# A helical minibinder against an HPr-family phosphocarrier

The target is a phosphocarrier of the HPr family from Lachnospiraceae; the sequence shown may be one domain of it.

Target sequence: MVHQTVKIVNPEGMKIGPAGKFCETAMHYDCHIEFHLDDNIESNAKSMLSILGAGAQFGDVIDIICDGQDEEEALAALVELVEGGFADEEEQ

Starting binder, a minibinder: MSEYEEEVREFAEDIKKFPASEEELADTLFNFFNSYVRRNLGPLDDESYIRRMKRFIRLFARYYKSLSIEKAFRFLLRRYEEAKRR

Modelled complex:
């Protein structure tokens, strides 16, 4: 198990577009992936409804938790995605 | 009237795009409401209220999953404000 906190830096937060990128990235890995917002909000990173239900917004800090064979790769990919403001498309 | 009403409306539109079981819908609604309250109104301190709220959301998801999520949230906020008054 590995985990790291990361701050939401895009103004729209984890609305359906960014949530989709987060979920799609998480789905590339075999490990269990979730993120926590506060003590009470736990979200399965591989479920669009779970991500949208967390309601993470600009300026929120989430703790991404990965547990499994590819946990370090998954964590690194998701942290980079969030820190980049969910901007995979900007690399084009 | 405010930023949270638009946030709730957008959320409601977004989750309709994804199929969900009654349990998934209830969990999602609870998390969204709880997250909103903790960010904007303060933590929910009354465990009895929290248990009743969870039960209501579960029943709502069972009977109203094709109905307006916005109305369900407005109802929950009203009951939260009433519970806070004592």
């Amino acid at each position: 198990m590995v985990h790291q906190t990361v701050k939401i830096v895009n103004p729209e937060g984890m609305k359906i577009g960014p949530a989709g990128k987060f979920c799609e990235t998480a789905m590339h890995y075999d490990c269990h992936i979730e993120f926590h917002l506060d003590d009470n909000i736990e979200s399965n990173a591989k479920s669009m409804l779970s991500i949208l239900g967390a309601g993470a917004q600009f300026g929120d800090v989430i703790d991404i938790i990965c547990d499994g064979q590819d946990e370090e790769e998954a964590l690194a990919a998701l942290v980079e995605l969030v820190e980049g403001g969910f901007a995979d498309e900007e690399e084009q | 009237m405010s930023e949270y009403e638009e946030e709730v409306r957008e959320f409601a539109e977004d989750i309709k795009k994804f199929p969900a079981s009654e349990e998934e819908l209830a969990d999602t609604l609870f998390n969204f409401f709880n997250s909103y309250v903790r960010r904007n109104l303060g933590p929910l301190d009354d465990e009895s209220y929290i248990r009743r709220m969870k039960r209501f959301i579960r029943l709502f998801a069972r009977y109203y999953k094709s109905l307006s999520i916005e109305k369900a949230f407005r109802f929950l906020l009203r009951r939260y404000e009433e519970a806070k008054r004592r």

The structures and outcomes below were all computed, and none was measured in an assay.

## Helix 1, the following loop and helix 2

The first mutant carried Phe11Ala in the binder's helix 1, Phe18Leu in the loop after it and Arg38Glu in helix 2. It ranked worse than the starting design, which stayed the running best. Neither design had a trustworthy placement on the target, so no contacts can be compared. Trimming two aromatic side chains and reversing a charge may have been costly, but the trial cannot separate these effects.

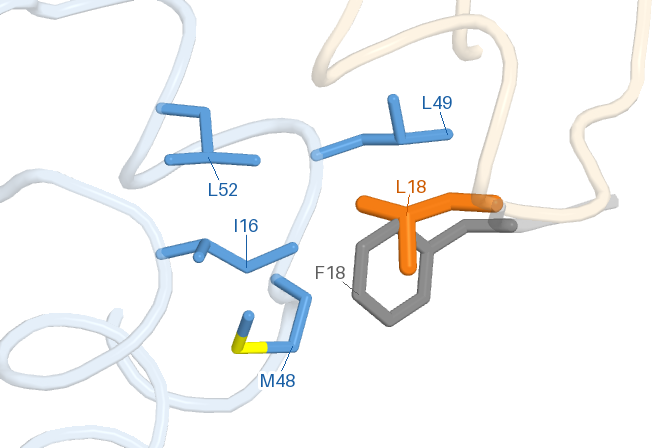
Close-up of Phe18Leu, with the old side chain in gray, the new one in orange and target residues Ile16, Met48, Leu49 and Leu52 in blue. Here and below, any dashes link polar atoms that lie close in one sampled model; the discussion ignores those that don't recur across predictions.

The second mutant combined Phe18Asn and Arg38Met. It was predicted to be deleterious, and the starting design was kept. Again the model could not place either binder reliably. Asparagine is polar where phenylalanine is hydrophobic, which may have hurt, though the blame cannot be divided between the two mutations.

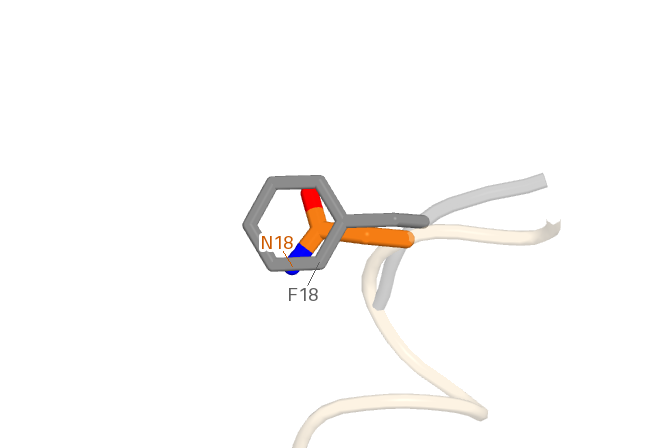
Close-up of Phe18Asn, with the old binder laid onto the new pose and no target residue close enough to be drawn.

## Helix 4, then the helix 1 and helix 2 face

The next mutant had one mutation, Tyr80Arg, in the binder's helix 4. It was predicted to be beneficial and became the running best. The binder now had a confident placement, yet Arg80 itself made no lasting contact with the target. The contacts therefore do not explain the gain; an indirect effect through the binder itself is possible.

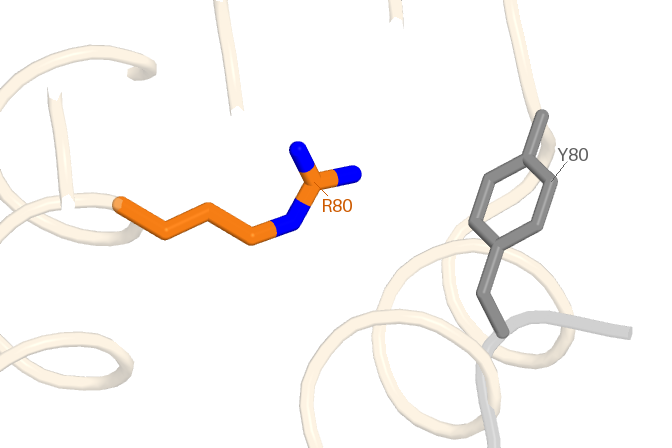
Close-up of Tyr80Arg, with the old binder laid onto the new pose and no target residue close enough to be drawn.

Phe11Tyr and Phe32Asn were then made together. This mutant was superior by the score and replaced the running best. Phe11 had packed against the target's Leu52 and Gly53; Tyr11 kept only the Gly53 contact. At position 32, the backbone hydrogen bond to Gly53's backbone persisted, while the Asn32 side chain added its own hydrogen bond to that backbone and packed on the glycine. Nearby, binder Ile15 gained packing on Leu49, and the Thr28 side chain gained hydrogen bonds to the backbones of Leu49 and Gly53. Asparagine's polar side chain probably suited the exposed backbone, but Phe11Tyr was never tested apart from it.

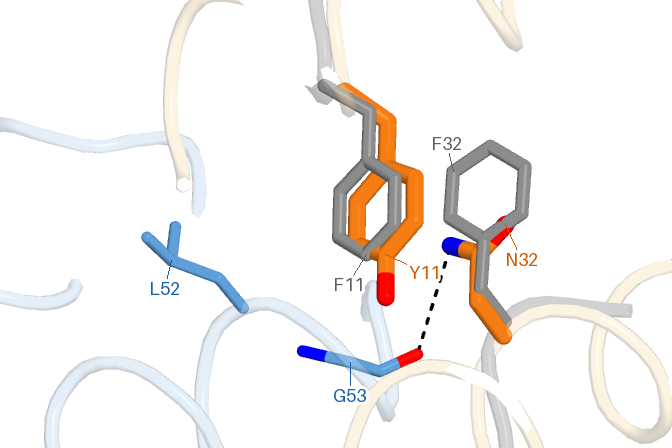
Close-up of Phe32Asn and Phe11Tyr, with target residues Leu52 and Gly53.

## The loop, helix 2 and the C-terminus

Phe18Trp, Arg38Lys and Arg86Lys came next. The mutant ranked far worse than the running best and was dropped. Phe18 had been nestled among the target's Ile16, Met48, Leu49 and Leu52. Arg38 had packed on Leu37 and Asp38 and formed a salt bridge with Asp60, while Arg86 had paired with Glu42. The mutant had no dependable placement, so the fate of these contacts is unknown. Tryptophan's extra bulk may have been hard to fit, since both lysines at least kept the positive charge.

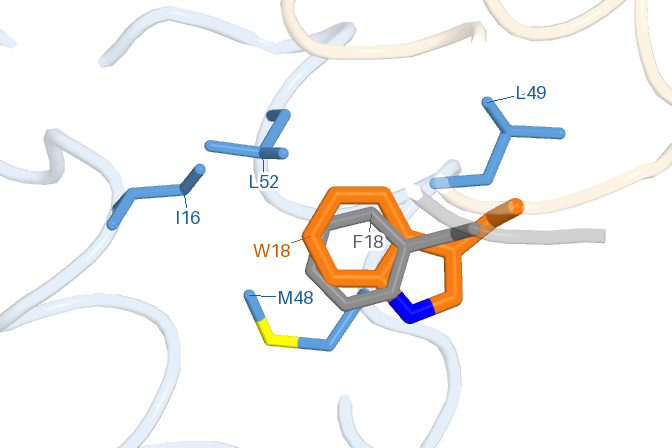
Close-up of Phe18Trp, with target residues Ile16, Met48, Leu49 and Leu52.

Another mutant joined Ile15Trp in helix 1 to Thr28Asn in helix 2. It was predicted to bind much more weakly, and the running best stood. Ile15 had packed on the target's Leu49 and Leu52; Thr28 had packed on Leu49 and used its side chain to hydrogen-bond the backbones of Leu49 and Gly53. With the mutations, the placement became unreliable. Tryptophan is much larger than isoleucine and may have crowded this site, but either change could be responsible.

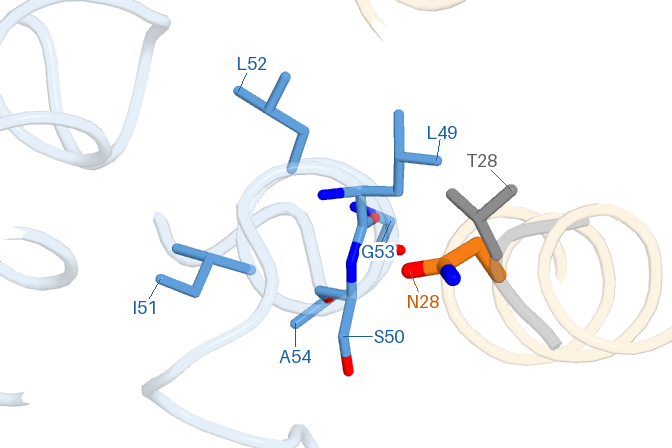
Close-up of Thr28Asn, with target residues Leu49, Ser50, Ile51, Leu52, Gly53 and Ala54.

Phe18Glu and Arg38His were tried as a pair. The effect was predicted to be strongly deleterious, and neither mutation was kept. Phe18's hydrophobic contacts and Arg38's packing and salt bridge were replaced by a pose too uncertain to interpret. A negatively charged glutamate is a poor match for the target's Ile16, Met48, Leu49 and Leu52, a likely part of the problem.

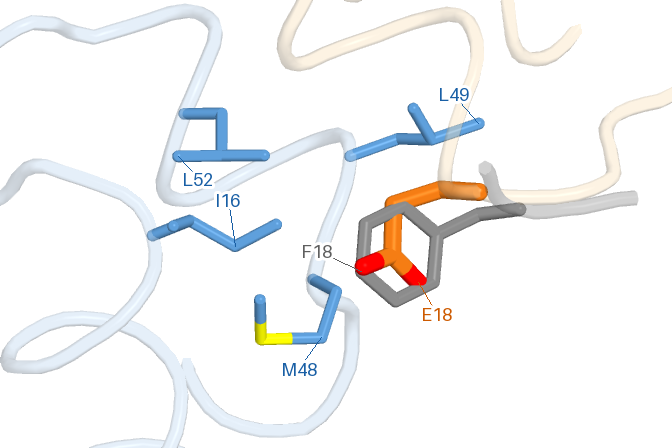
Close-up of Phe18Glu, with target residues Ile16, Met48, Leu49 and Leu52.

## The end of helix 1 and the middle of helix 2

Asp14Leu, in helix 1, was tested alone. It ranked far worse and was not carried forward. Asp14 had packed on the target's Ile16; Leu14 did so too and also reached Leu52. Around it, however, the binder's Glu10 lost its salt bridge with Lys15, Ile15 lost Leu52 and Phe18 lost Ile16. The added hydrophobic contact apparently did not repay those losses.

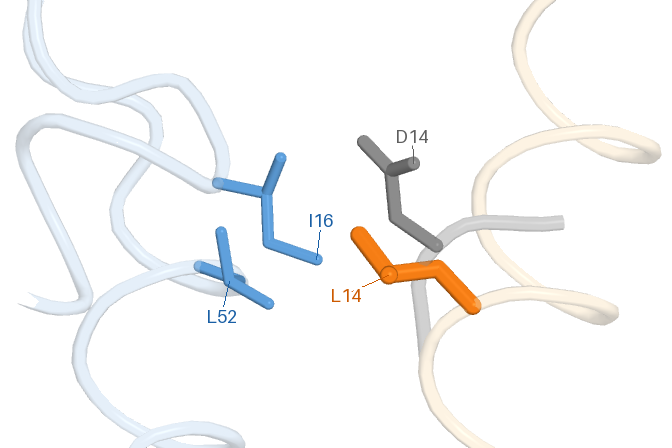
Close-up of Asp14Leu, with target residues Ile16 and Leu52.

Phe18Met was next paired with Asn31Pro in helix 2. By the score this mutant was far inferior to the running best, which remained in place. Asn31 had packed on the target's Ile41 and Gly53, and its side chain had hydrogen-bonded the backbone of Glu42. The mutant no longer had a confident pose. Proline tends to disrupt helices, which may have mattered here, but the methionine's share is unresolved.

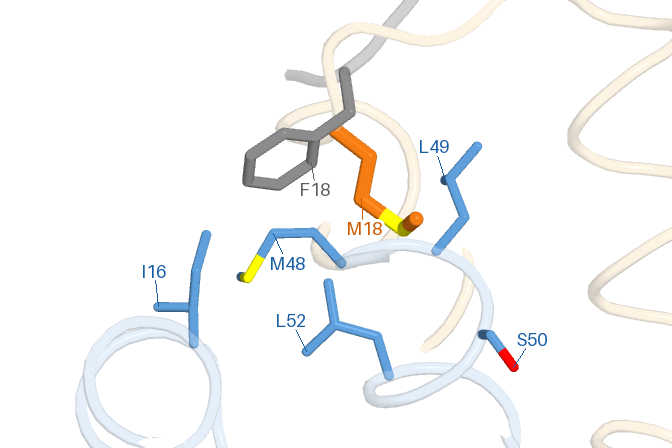
Close-up of Phe18Met, with the variant laid onto the earlier design's pose and target residues Ile16, Met48, Leu49, Ser50 and Leu52.

## Helix 4 near Asn40, and helix 1

Phe56Tyr in helix 3, Ser68Asp in a loop and Ala83Val in helix 4 were introduced together. The mutant ranked better and became the running best. None of the three original residues had a stable contact with the target, and afterwards only Val83 made a slight one, to Asn40. That is too little to explain the improvement, and no single mutation can claim it.

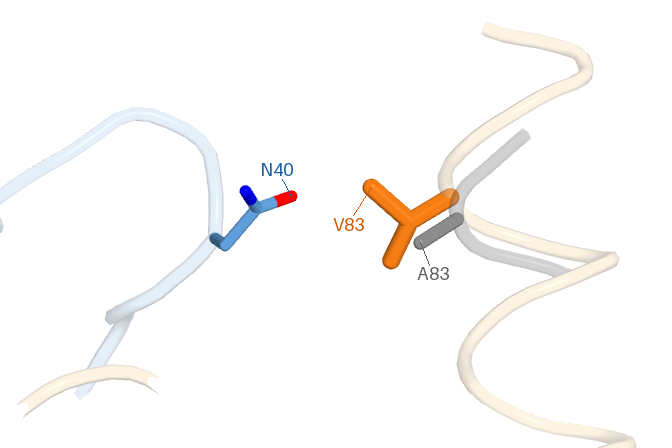
Close-up of Ala83Val, with target residue Asn40.

The following mutant carried Tyr11Phe and Val83Leu. Its effect was predicted to be neutral, and the running best was left unchanged. Phe11 kept Tyr11's packing on the target's Leu52 and Gly53, while Leu83 packed more fully on Asn40. Against that, the Thr28 side chain lost its hydrogen bonds to the backbones of Leu49 and Gly53, and Asn31 lost its packing on Gly53. Retaining an aromatic ring at position 11 may have helped limit the damage.

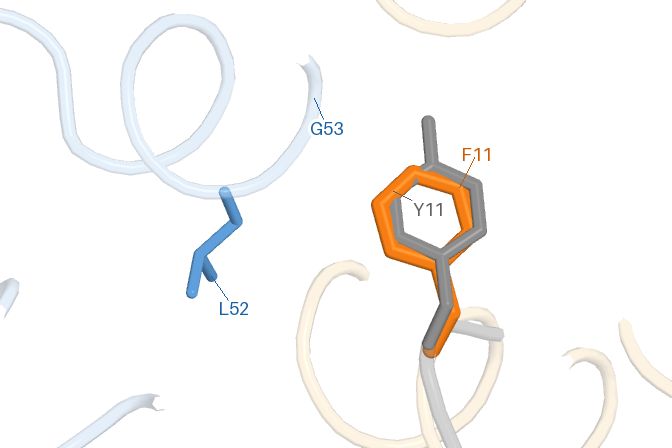
Close-up of Tyr11Phe, with target residues Leu52 and Gly53.

Asp14Ile and Val83Leu were then combined. The mutant was expected to have greatly reduced affinity, and it was discarded. Ile14 gave up Asp14's packing on the target's Ile16 for a marginal touch on Leu52. Leu83 again packed on Asn40, and Asn34 gained a side-chain hydrogen bond to Asn40's backbone. Yet Tyr11 and Ile15 lost contact with Leu52, and Lys17 lost Ile16. Once more, a hydrophobic side chain at position 14 seems not to have offset the losses around it, though the pairing leaves some doubt.

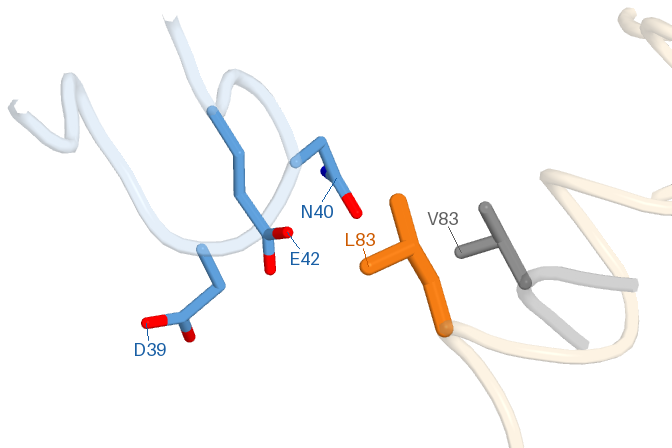
Close-up of Val83Leu, with target residues Asp39, Asn40 and Glu42.

## Helix 1 and the loop against Ile16, Met48, Leu49 and Leu52

The next mutant contained Glu7Asn in helix 1 and Phe18Val in the loop. It ranked far worse, leaving the running best as it was. Glu7's slight contact with the target's Gln57 vanished. Val18 still packed on Met48 and Leu49 but no longer met Ile16 or Leu52, and Asn34 lost Ile41. Valine is smaller than phenylalanine and probably covered too little of this hydrophobic patch.

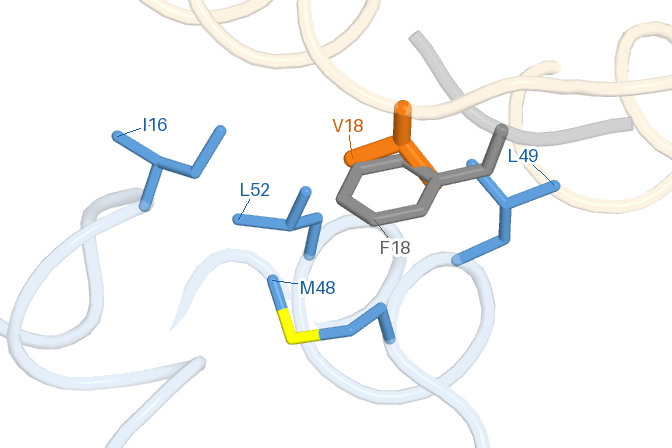
Close-up of Phe18Val, with target residues Ile16, Met48, Leu49 and Leu52.

Phe18Met and Arg38Lys formed the next pair. Predicted binding was much weaker, and neither mutation was adopted. Met18 packed on the same target residues as Phe18. Lys38 kept its packing on Asp38 and Ile41 but lost Leu37 and the salt bridge with Asp60; Lys17 also lost Ile16. Methionine lacks phenylalanine's aromatic ring, which may matter even when the same residues are touched, but the contacts do not settle the cause.

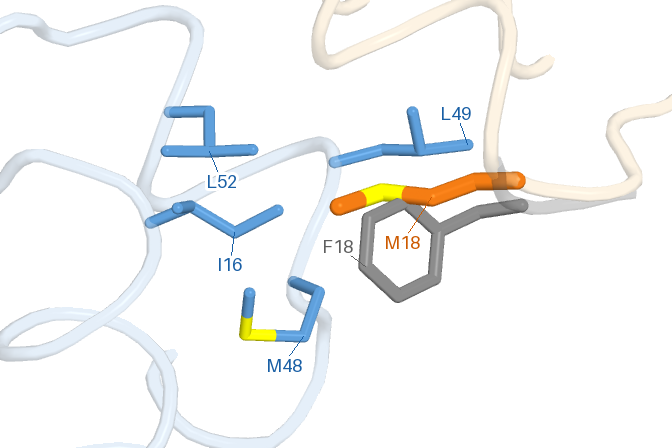
Close-up of Phe18Met, with target residues Ile16, Met48, Leu49 and Leu52.

Asp14Leu was tested alone again, now on the newer running best. It was predicted to be deleterious, and Asp14 was retained. Leu14 packed on both Ile16 and Leu52 of the target, but Ile15 lost Leu52, Lys17 lost Ile16 and the Thr28 side chain lost its hydrogen bond to Gly53's backbone. As before, the extra hydrophobic contact seems to have been outweighed.

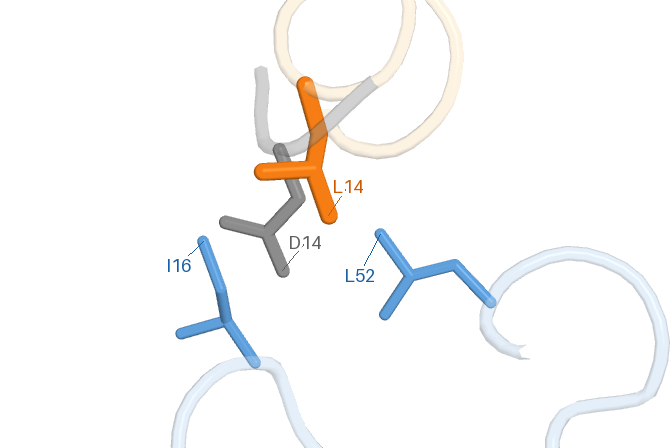
Close-up of Asp14Leu, with target residues Ile16 and Leu52.

## Helix 1 and helix 2 around Asn40 and Gly53

Tyr11Val and Asn34Asp were introduced together. The mutant was far inferior by the score and went no further. Val11 lost the packing on the target's Leu52 and Gly53, and Asp34 kept only a faint contact with Asn40, having lost Ile41. Thr28's side-chain hydrogen bonds to the backbones of Leu49 and Gly53 disappeared, as did Asn31's packing on Gly53; a new Ala20 contact with Leu49 was the only gain. Valine's smaller, non-aromatic side chain may have been unable to fill tyrosine's place.

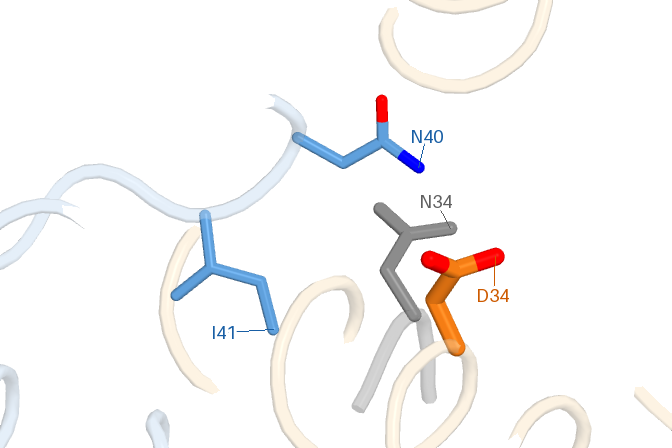
Close-up of Asn34Asp, with target residues Asn40 and Ile41.

## Helix 2 against Leu37, Ile41 and Asp60

Arg38Phe, Arg39His and Val83Ala made up the next mutant. It was predicted to bind more tightly and became the running best. Phe38 gave up Arg38's salt bridge with the target's Asp60 but kept the packing on Leu37, Asp38 and Ile41. Arg39 had a salt bridge with Asp60, side-chain hydrogen bonds to Gln57 and to Gly55's backbone, and packing on Gln57; His39 packed on Gln57 and Asp60 and hydrogen-bonded Asp60. Ala83 touched Asn40 as lightly as Val83 had. Asn34 gained a side-chain hydrogen bond to Asn40's backbone, while Lys17 lost Ile16 and Thr28 lost its bond to Gly53. A hydrophobic ring plausibly suits Leu37 and Ile41, though the mutations were not separated.

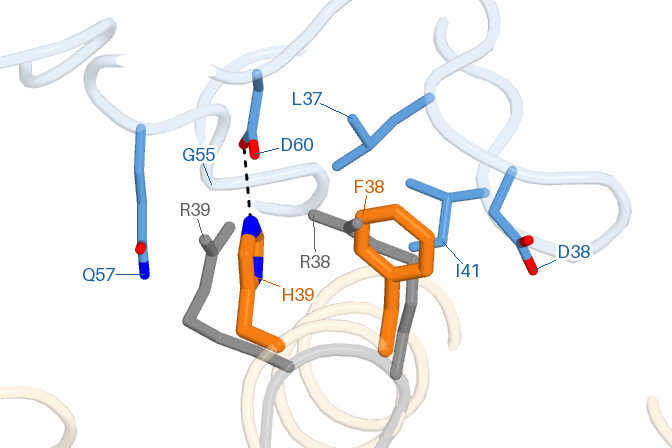
Close-up of Arg38Phe and Arg39His, with target residues Leu37, Asp38, Ile41, Gly55, Gln57 and Asp60.

The last mutant paired Phe38Arg with Leu76Met in helix 4. It ranked worse, so Phe38 and Leu76 stayed. Arg38 packed on the target's Leu37 and Ile41 and formed a salt bridge with Asp38, while residue 76 had no stable target contact before or after. The new charge pairing apparently did not make up for the lost phenylalanine, although Leu76Met could have contributed.

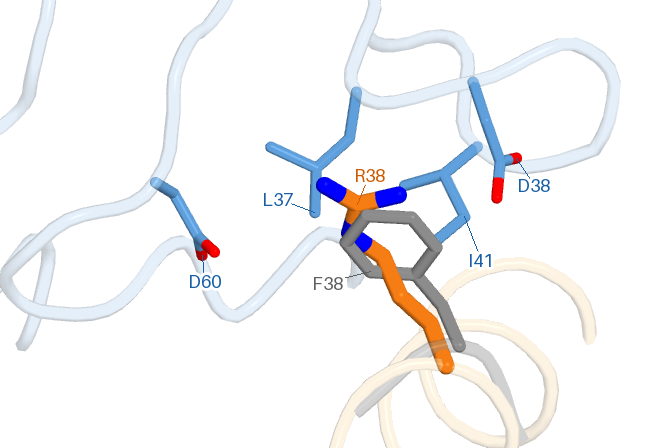
Close-up of Phe38Arg, with target residues Leu37, Asp38, Ile41 and Asp60.

The overall best was thus the mutant that brought in Phe38, His39 and Ala83. It ranked far better than the starting design, with a confident predicted interface.

Final binder: MSEYEEEVREYAEDIKKFPASEEELADTLFNNFNSYVFHNLGPLDDESYIRRMKRYIRLFARYYKSLDIEKAFRFLLRRREEAKRR

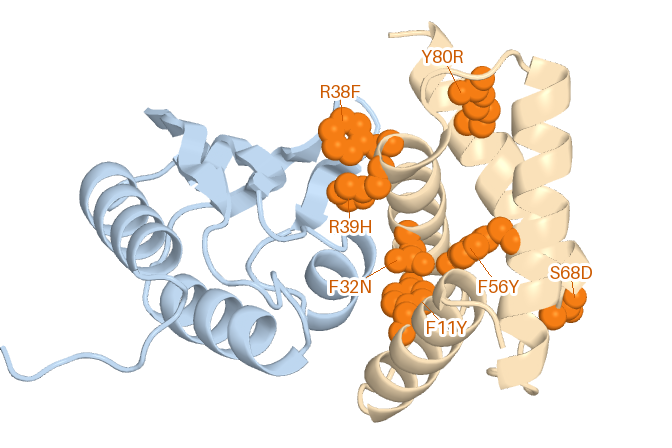
The whole final complex, with the target in pale blue, the binder in pale orange and the side chains that differ from the start as orange spheres.

## What this target wants from a binder

The predictions favor phenylalanine at binder position 18, against the target's Ile16, Met48, Leu49 and Leu52. Every replacement tried there, whether larger, smaller, polar or charged, ranked worse, though always alongside another mutation. Ile15 supports this patch, and an aromatic residue at position 11 looks preferable to a small one.

Position 14 is the clearest warning: aspartate is favored, and leucine alone was deleterious in both backgrounds despite touching more of the target.

Along helix 2, polar side chains suit the target's exposed backbone: Thr28 at Leu49, Asn31 at Glu42, Asn32 at Gly53, Asn34 at Asn40 and Ser35 at Ala54. Proline at 31 and aspartate at 34 are best avoided, with the caveat that each was tested in company. Phenylalanine at 38 looks better than arginine against Leu37 and Ile41, with His39 reaching Asp60. At the edges, Glu10 pairs with Lys15 and Arg86 with Glu42.

Some gains, notably Tyr80Arg, came without direct contacts, so the interface alone does not explain the ranking.